# Editing a minibinder against a Pin-related recombinase

The target was a site-specific recombinase from Lactobacillaceae, related to the DNA invertase Pin.

Target sequence: MAKIGYARVSTRDQNLARQIEQLHDAGVNKIFQEKLSGKNADRPQLKAMLDYIRDDDEVVVLSLDRLGRNSHDLTDIIETIRHRGAQLNVLNLPSFASIEDPNLRNW

Starting binder: MSAELLKRAAREALRGMPRHERRRARRALRILLPMLGVPIRFPGDDEGDDEPFPDDFNEYMRMMFSRFARAVRRLRRQQ

Structure prediction before any mutation:
Amino acid sequence: MAKIGYARVSTRDQNLARQIEQLHDAGVNKIFQEKLSGKNADRPQLKAMLDYIRDDDEVVVLSLDRLGRNSHDLTDIIETIRHRGAQLNVLNLPSFASIEDPNLRNW
Amino acid sequence: MSAELLKRAAREALRGMPRHERRRARRALRILLPMLGVPIRFPGDDEGDDEPFPDDFNEYMRMMFSRFARAVRRLRRQQ
């Protein structure tokens, strides 16, 4: 069981170091990171991360818009993570575990 | 308790919203529920899925998550 981070900036120079720091604060030790223009859809580090994750892993991102570029893309990525048996932790969203039974996320 | 409750909570979260916001809210729920392993489908509501996220996307998702979570808590109390 590993915590795997993904970090992305859509503009150059902007706050990638801060994203990485926040991921480390959340206990992430393996980070896939990309610096992309707003028009470039190629994300080789995202693809590498999706190939890397395994059952019981946790994917950690700061916010959903770091993970996907639109709703269609985001849904596909989330389904891929779930099919690998991993779970997604979005740091800017409240945890259902803090509101609900921890078993809720499983079914 | 879990899948049926979550689907009910999603419908409850939508019921309290103005009609003109429900399309956007359904899109948000189609993202949130699969994160919990509970896929949900709303017929005819994939329009705009390929458009870039609006500037308030993260704030909207947080609001919808909170609204959904409140619905879950409310329904659990009725059990």

All structures and binding outcomes here are computational predictions, not assay results.

## The third helix and the N-terminus

The first variant, F65H, was predicted to be harmless, with no advantage over the reference (the best design so far). In the binder's third helix, Phe65 lay against the target's Pro94 and Phe96. Histidine kept both contacts and hydrogen-bonded to the Pro94 backbone, suggesting that a more polar ring also fitted.

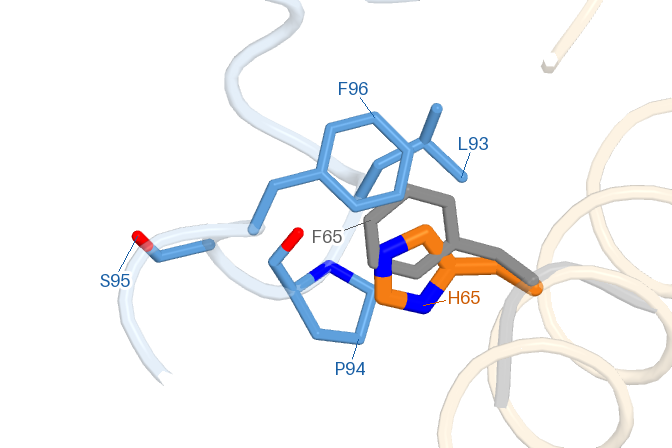
F65H beside target Leu93, Pro94, Ser95 and Phe96, with the old side chain gray, the new one orange and target residues blue. The close-ups each come from a single predicted structure, whose polar contacts are dashed; the text follows the consensus of the predictions, so the two can differ.

M1N with L6K made no real difference in silico. Replacing the terminal methionine removed a faint contact with the target's Asp101, while Lys6, in the first helix, only grazed its Ile99 and Glu100.

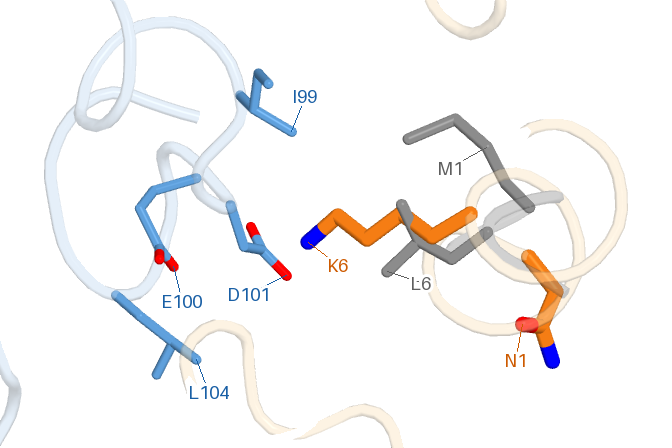
M1N and L6K with target Ile99, Glu100, Asp101 and Leu104.

N58D was predicted to be harmless. Asn58, in the third helix, had hydrogen-bonded to the target's Asp65, and aspartate put a like charge there instead. Any repulsion apparently cost little.

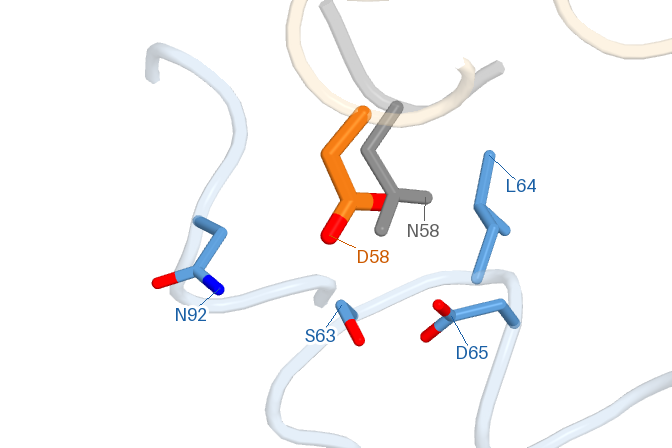
N58D with target Ser63, Leu64, Asp65 and Asn92.

G37A with F65P underperformed the reference by a wide margin in silico. Loop residue 37 shifted its light contact from the target's Arg82 to Asn106 and Trp107. Pro65 kept the target's Phe96 but lost Pro94, and the binder's Met35 and Met61 came away from Leu88 and Leu64, respectively. Proline lacks the amide hydrogen a helix needs and may have distorted this one, though neither edit was tested alone.

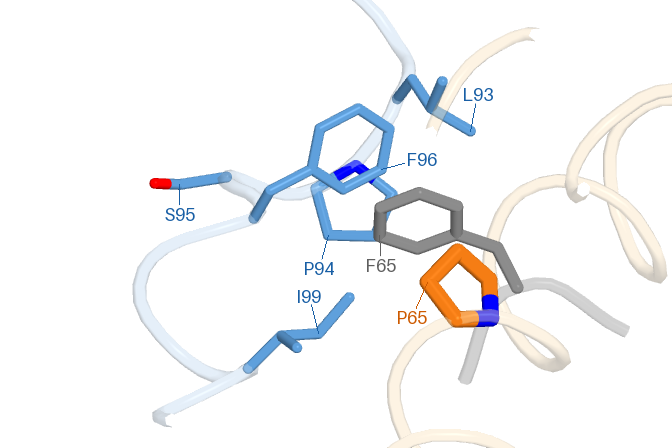
F65P with target Leu93, Pro94, Ser95, Phe96 and Ile99.

For R73M, the predicted effect was neutral. Late in the third helix, Arg73 had brushed the target's Ile99, whereas methionine settled against its Trp107. The added nonpolar contact brought no evident benefit.

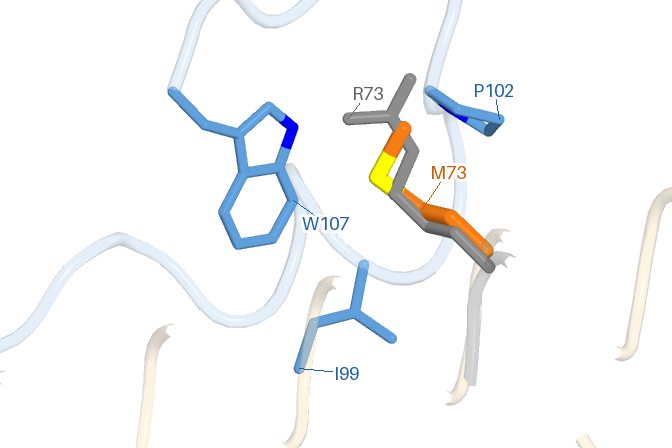
R73M with target Ile99, Pro102 and Trp107.

## The long loop and its flanking helices

G37P with F57M was predicted to be harmful. Pro37, like glycine, only skimmed the target's Arg82. In the third helix, Phe57 had rested on the target's Leu64 and Asp65, but methionine found no stable partner. New contacts, including a salt bridge from the binder's Arg41 to the target's Glu79, did not compensate. Either the lost packing or a stiffer loop could have been responsible.

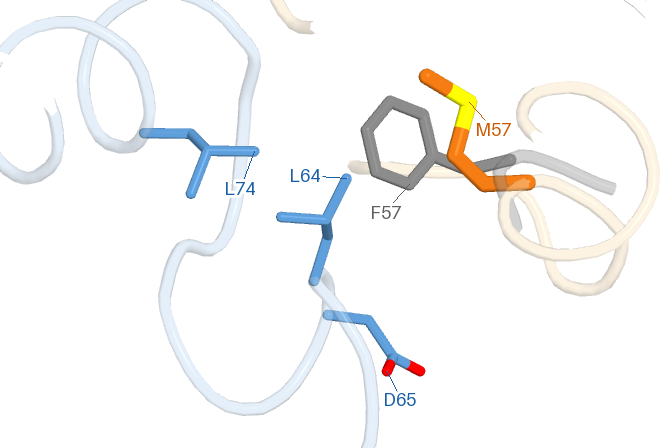
F57M with target Leu64, Asp65 and Leu74.

D49A outperformed the reference in silico and replaced it. This loop residue kept its backbone hydrogen bonds to the target's Ser71 and His72 and still leaned on His72, though it no longer packed against Ser71. Elsewhere, the binder's Arg30 gained a salt bridge to the target's Glu79. The backbone bonds needed no carboxylate, and removing one may have eased crowding of charges in this acidic loop.

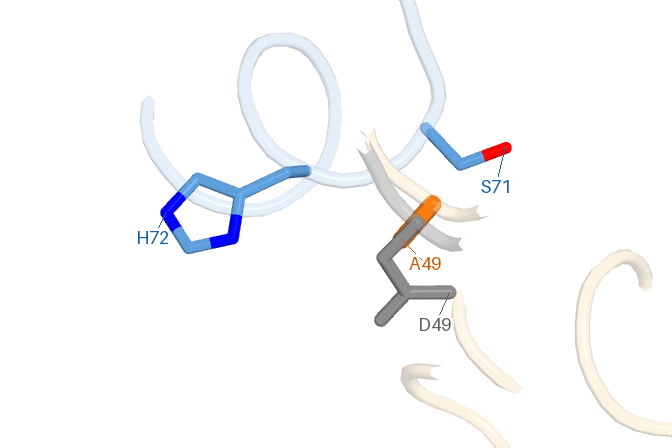
D49A with target Ser71 and His72.

L36M with P52N underperformed in silico. At the end of the second helix, methionine met the target's Phe96 as leucine had, while loop residue Asn52 lightly touched its Arg69 and Asn70. The binder's Met35 gained contact with Leu64, and its Arg30 lost the salt bridge. These shifts offered no clear explanation, although removing proline may have loosened the loop.

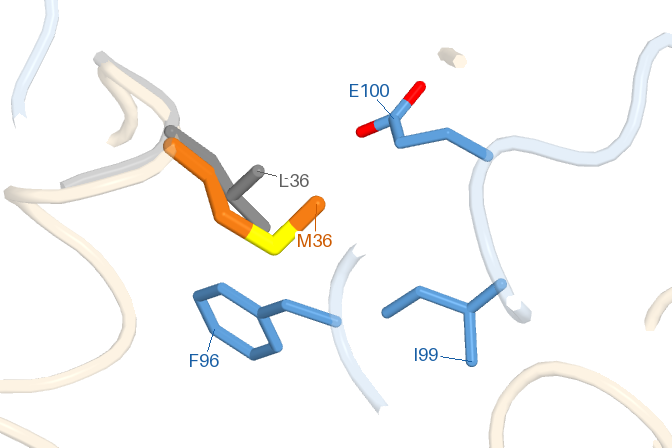
L36M with target Phe96, Ile99 and Glu100.

R27H with P34A was predicted to be helpful, and this variant became the reference. Both edits lay in the second helix. His27 nestled against the target's Ser71, which arginine had only grazed in the preceding reference, and Ala34 turned a glancing contact with its Ile78 into packing. The binder's Met35 gained the target's Leu64, Val90 and Leu93, while the Arg30 salt bridge disappeared. Removing proline may have let the helix seat Met35 better, but the two edits could not be credited separately.

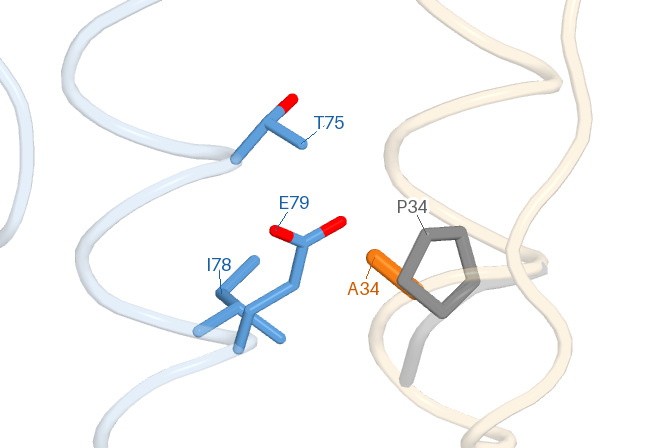
P34A with target Thr75, Ile78 and Glu79.

## The third helix opposite target Asp65

N58P proved harmless in the predictions. Proline gave up the hydrogen bond to the target's Asp65 and only brushed that residue, Ser63 and Asn92. The binder's Arg62 also lost contact with Leu93. Proline may have been tolerated because this position lay near the start of the helix.

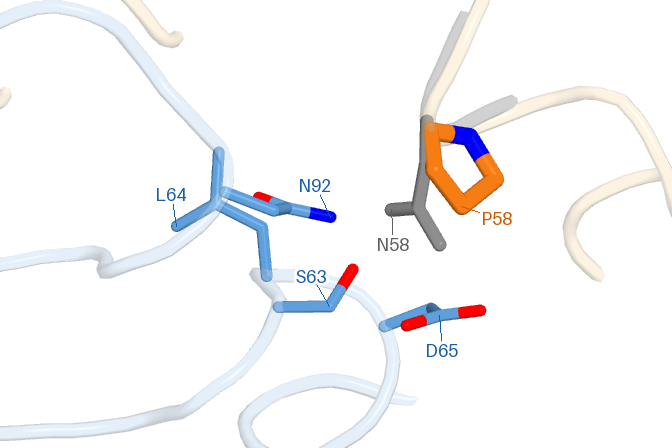
N58P with target Ser63, Leu64, Asp65 and Asn92.

N58M with S66I ran level with the reference in silico. Met58 traded the hydrogen bond for packing against the target's Ser63, Leu64 and Asn92, and Ile66, previously a serine without a steady partner, reached its Trp107. The binder's Ile31, Met35 and Arg62 lost some packing, perhaps offsetting these gains.

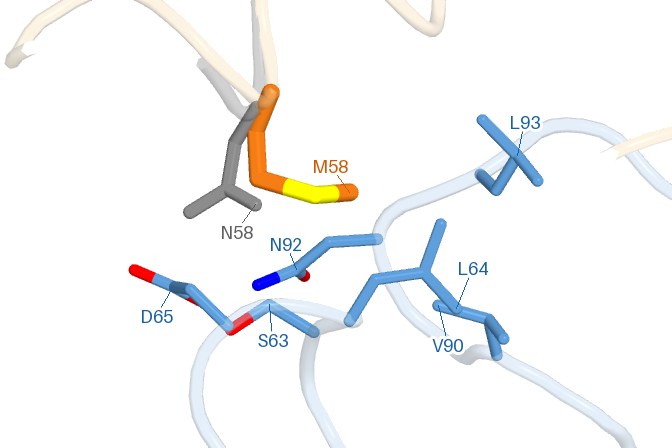
N58M with target Ser63, Leu64, Asp65, Val90, Asn92 and Leu93.

## Around target residues 64 to 79

A49Y was predicted to be harmless but no improvement. Tyrosine preserved the backbone bonds, lay against the target's Ser71, His72 and Thr75, and hydrogen-bonded to Thr75. Meanwhile, the binder's His27, Ala34 and Met35 each lost some packing, so the larger ring may have gained its contacts at the second helix's expense.

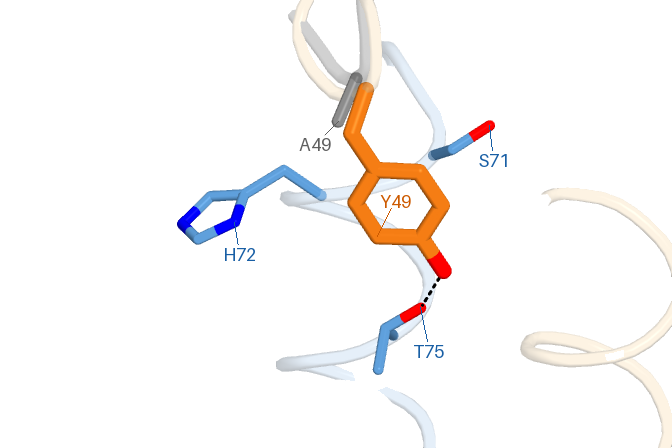
A49Y with target Ser71, His72 and Thr75.

The loop edits E51S and F53S together underperformed in silico. Residue 51 remained marginal, near the target's Arg69 and Asn70. Phe53 had covered the target's Asp65, Gly68 through Ser71, and Leu74, whereas serine only hydrogen-bonded to the Arg69 backbone. The binder's Ala49 also lost its backbone bonds to Ser71 and His72, suggesting that the loop had slipped.

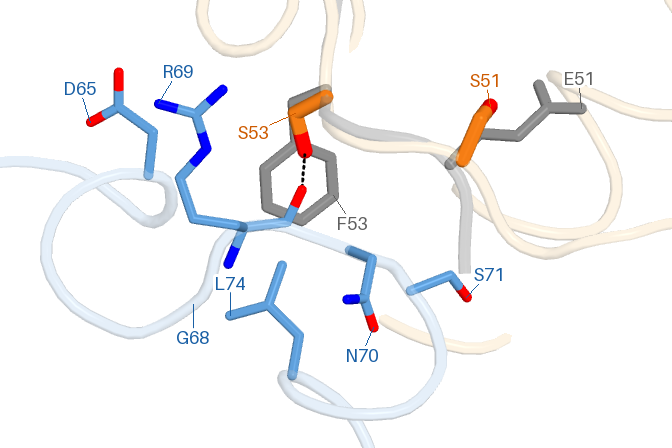
F53S and E51S with target Asp65, Gly68, Arg69, Asn70, Ser71 and Leu74.

Pairing F57M with A69G was predicted to be harmless. This time Met57 retained the target's Leu64, though not Asp65. Farther along the third helix, Gly69 had only a weak contact with the target's Ile99, but the binder's Arg76 gained a hydrogen bond to the Glu100 backbone. Methionine could thus serve at position 57. That cast suspicion on G37P in the earlier pairing, although the reference had since changed.

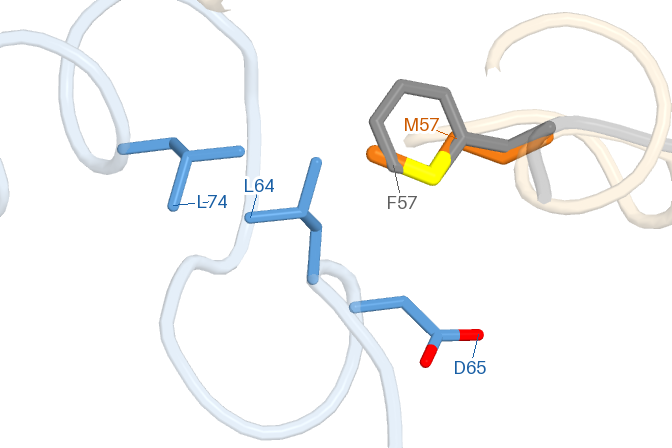
F57M with target Leu64, Asp65 and Leu74.

F53N alone matched the reference in silico. Asparagine surrendered most of the ring's packing but lay against the target's Arg69 and hydrogen-bonded to the Gly68 and Arg69 backbone. The binder's Phe57 reached Leu74, as it had with Ser53, but here Ala49 kept its backbone bonds. Preserving that anchor may have mattered more than keeping the ring.

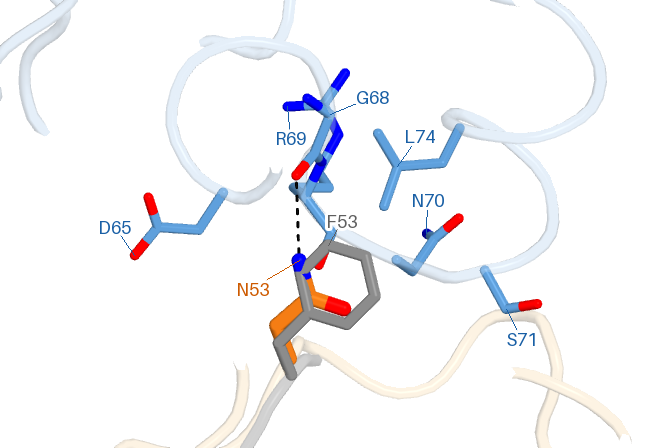
F53N with target Asp65, Gly68, Arg69, Asn70, Ser71 and Leu74.

The predictions for A34I were neutral. Isoleucine extended the second helix's contact from the target's Ile78 to Thr75 and Glu79, while the binder's Ile31 lost Ser71 and its Arg62 lost Leu93. The extra bulk fitted without apparent benefit.

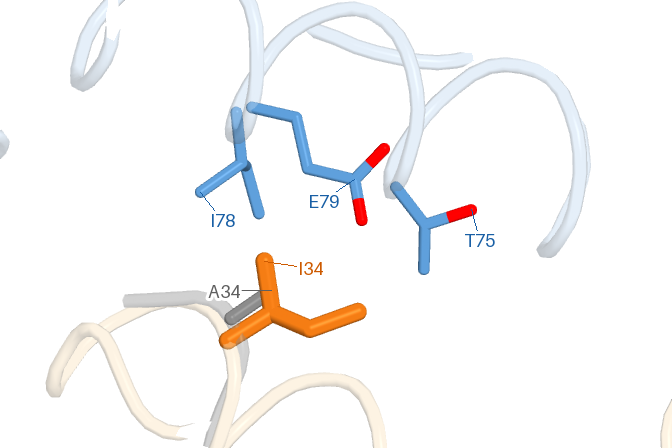
A34I with target Thr75, Ile78 and Glu79.

## What the target wants from a binder

The best design carried R27H, P34A and D49A. It outperformed the start by a large margin in silico, with a confidently predicted interface.

Final binder: MSAELLKRAAREALRGMPRHERRRARHALRILLAMLGVPIRFPGDDEGADEPFPDDFNEYMRMMFSRFARAVRRLRRQQ

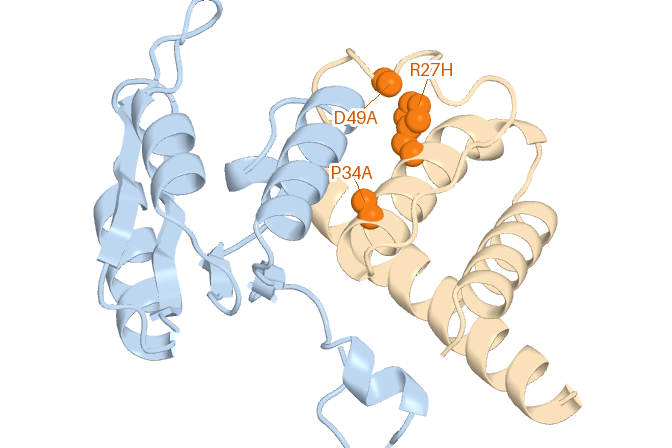
The final complex, with the target pale blue, the binder pale orange and side chains that differ from the start as orange spheres.

The predictions favored nonpolar side chains over the target's hydrophobic surface. The binder's Met35 reached Leu64, Ile78, Leu88, Val90, Leu93 and Phe96, supported by Ile31, Leu32 and Leu36. Alanine or isoleucine suited position 34, and histidine at 27 lay against the target's Ser71.

On the binder's third helix, Met61 and either phenylalanine or methionine at 57 covered the target's Leu64. A ring at 65, phenylalanine or histidine, fitted against its Pro94 and Phe96. The binder's Phe68, Ala69 and Val72 surrounded the target's Ile99, and its Arg76 paired with Glu100. Position 58 accepted varied chemistry.

In the loop, the predictions favored keeping residue 49's backbone bonds to the target's Ser71 and His72, with alanine or tyrosine preferred to aspartate. Position 53 took either phenylalanine for packing or asparagine for hydrogen bonding.

Changes to avoid, each seen only in a paired edit, were proline at 65, replacing Gly37, L36M with P52N, and serines at 51 and 53. Simply adding contacts at the edge of the interface brought no predicted gain in binding.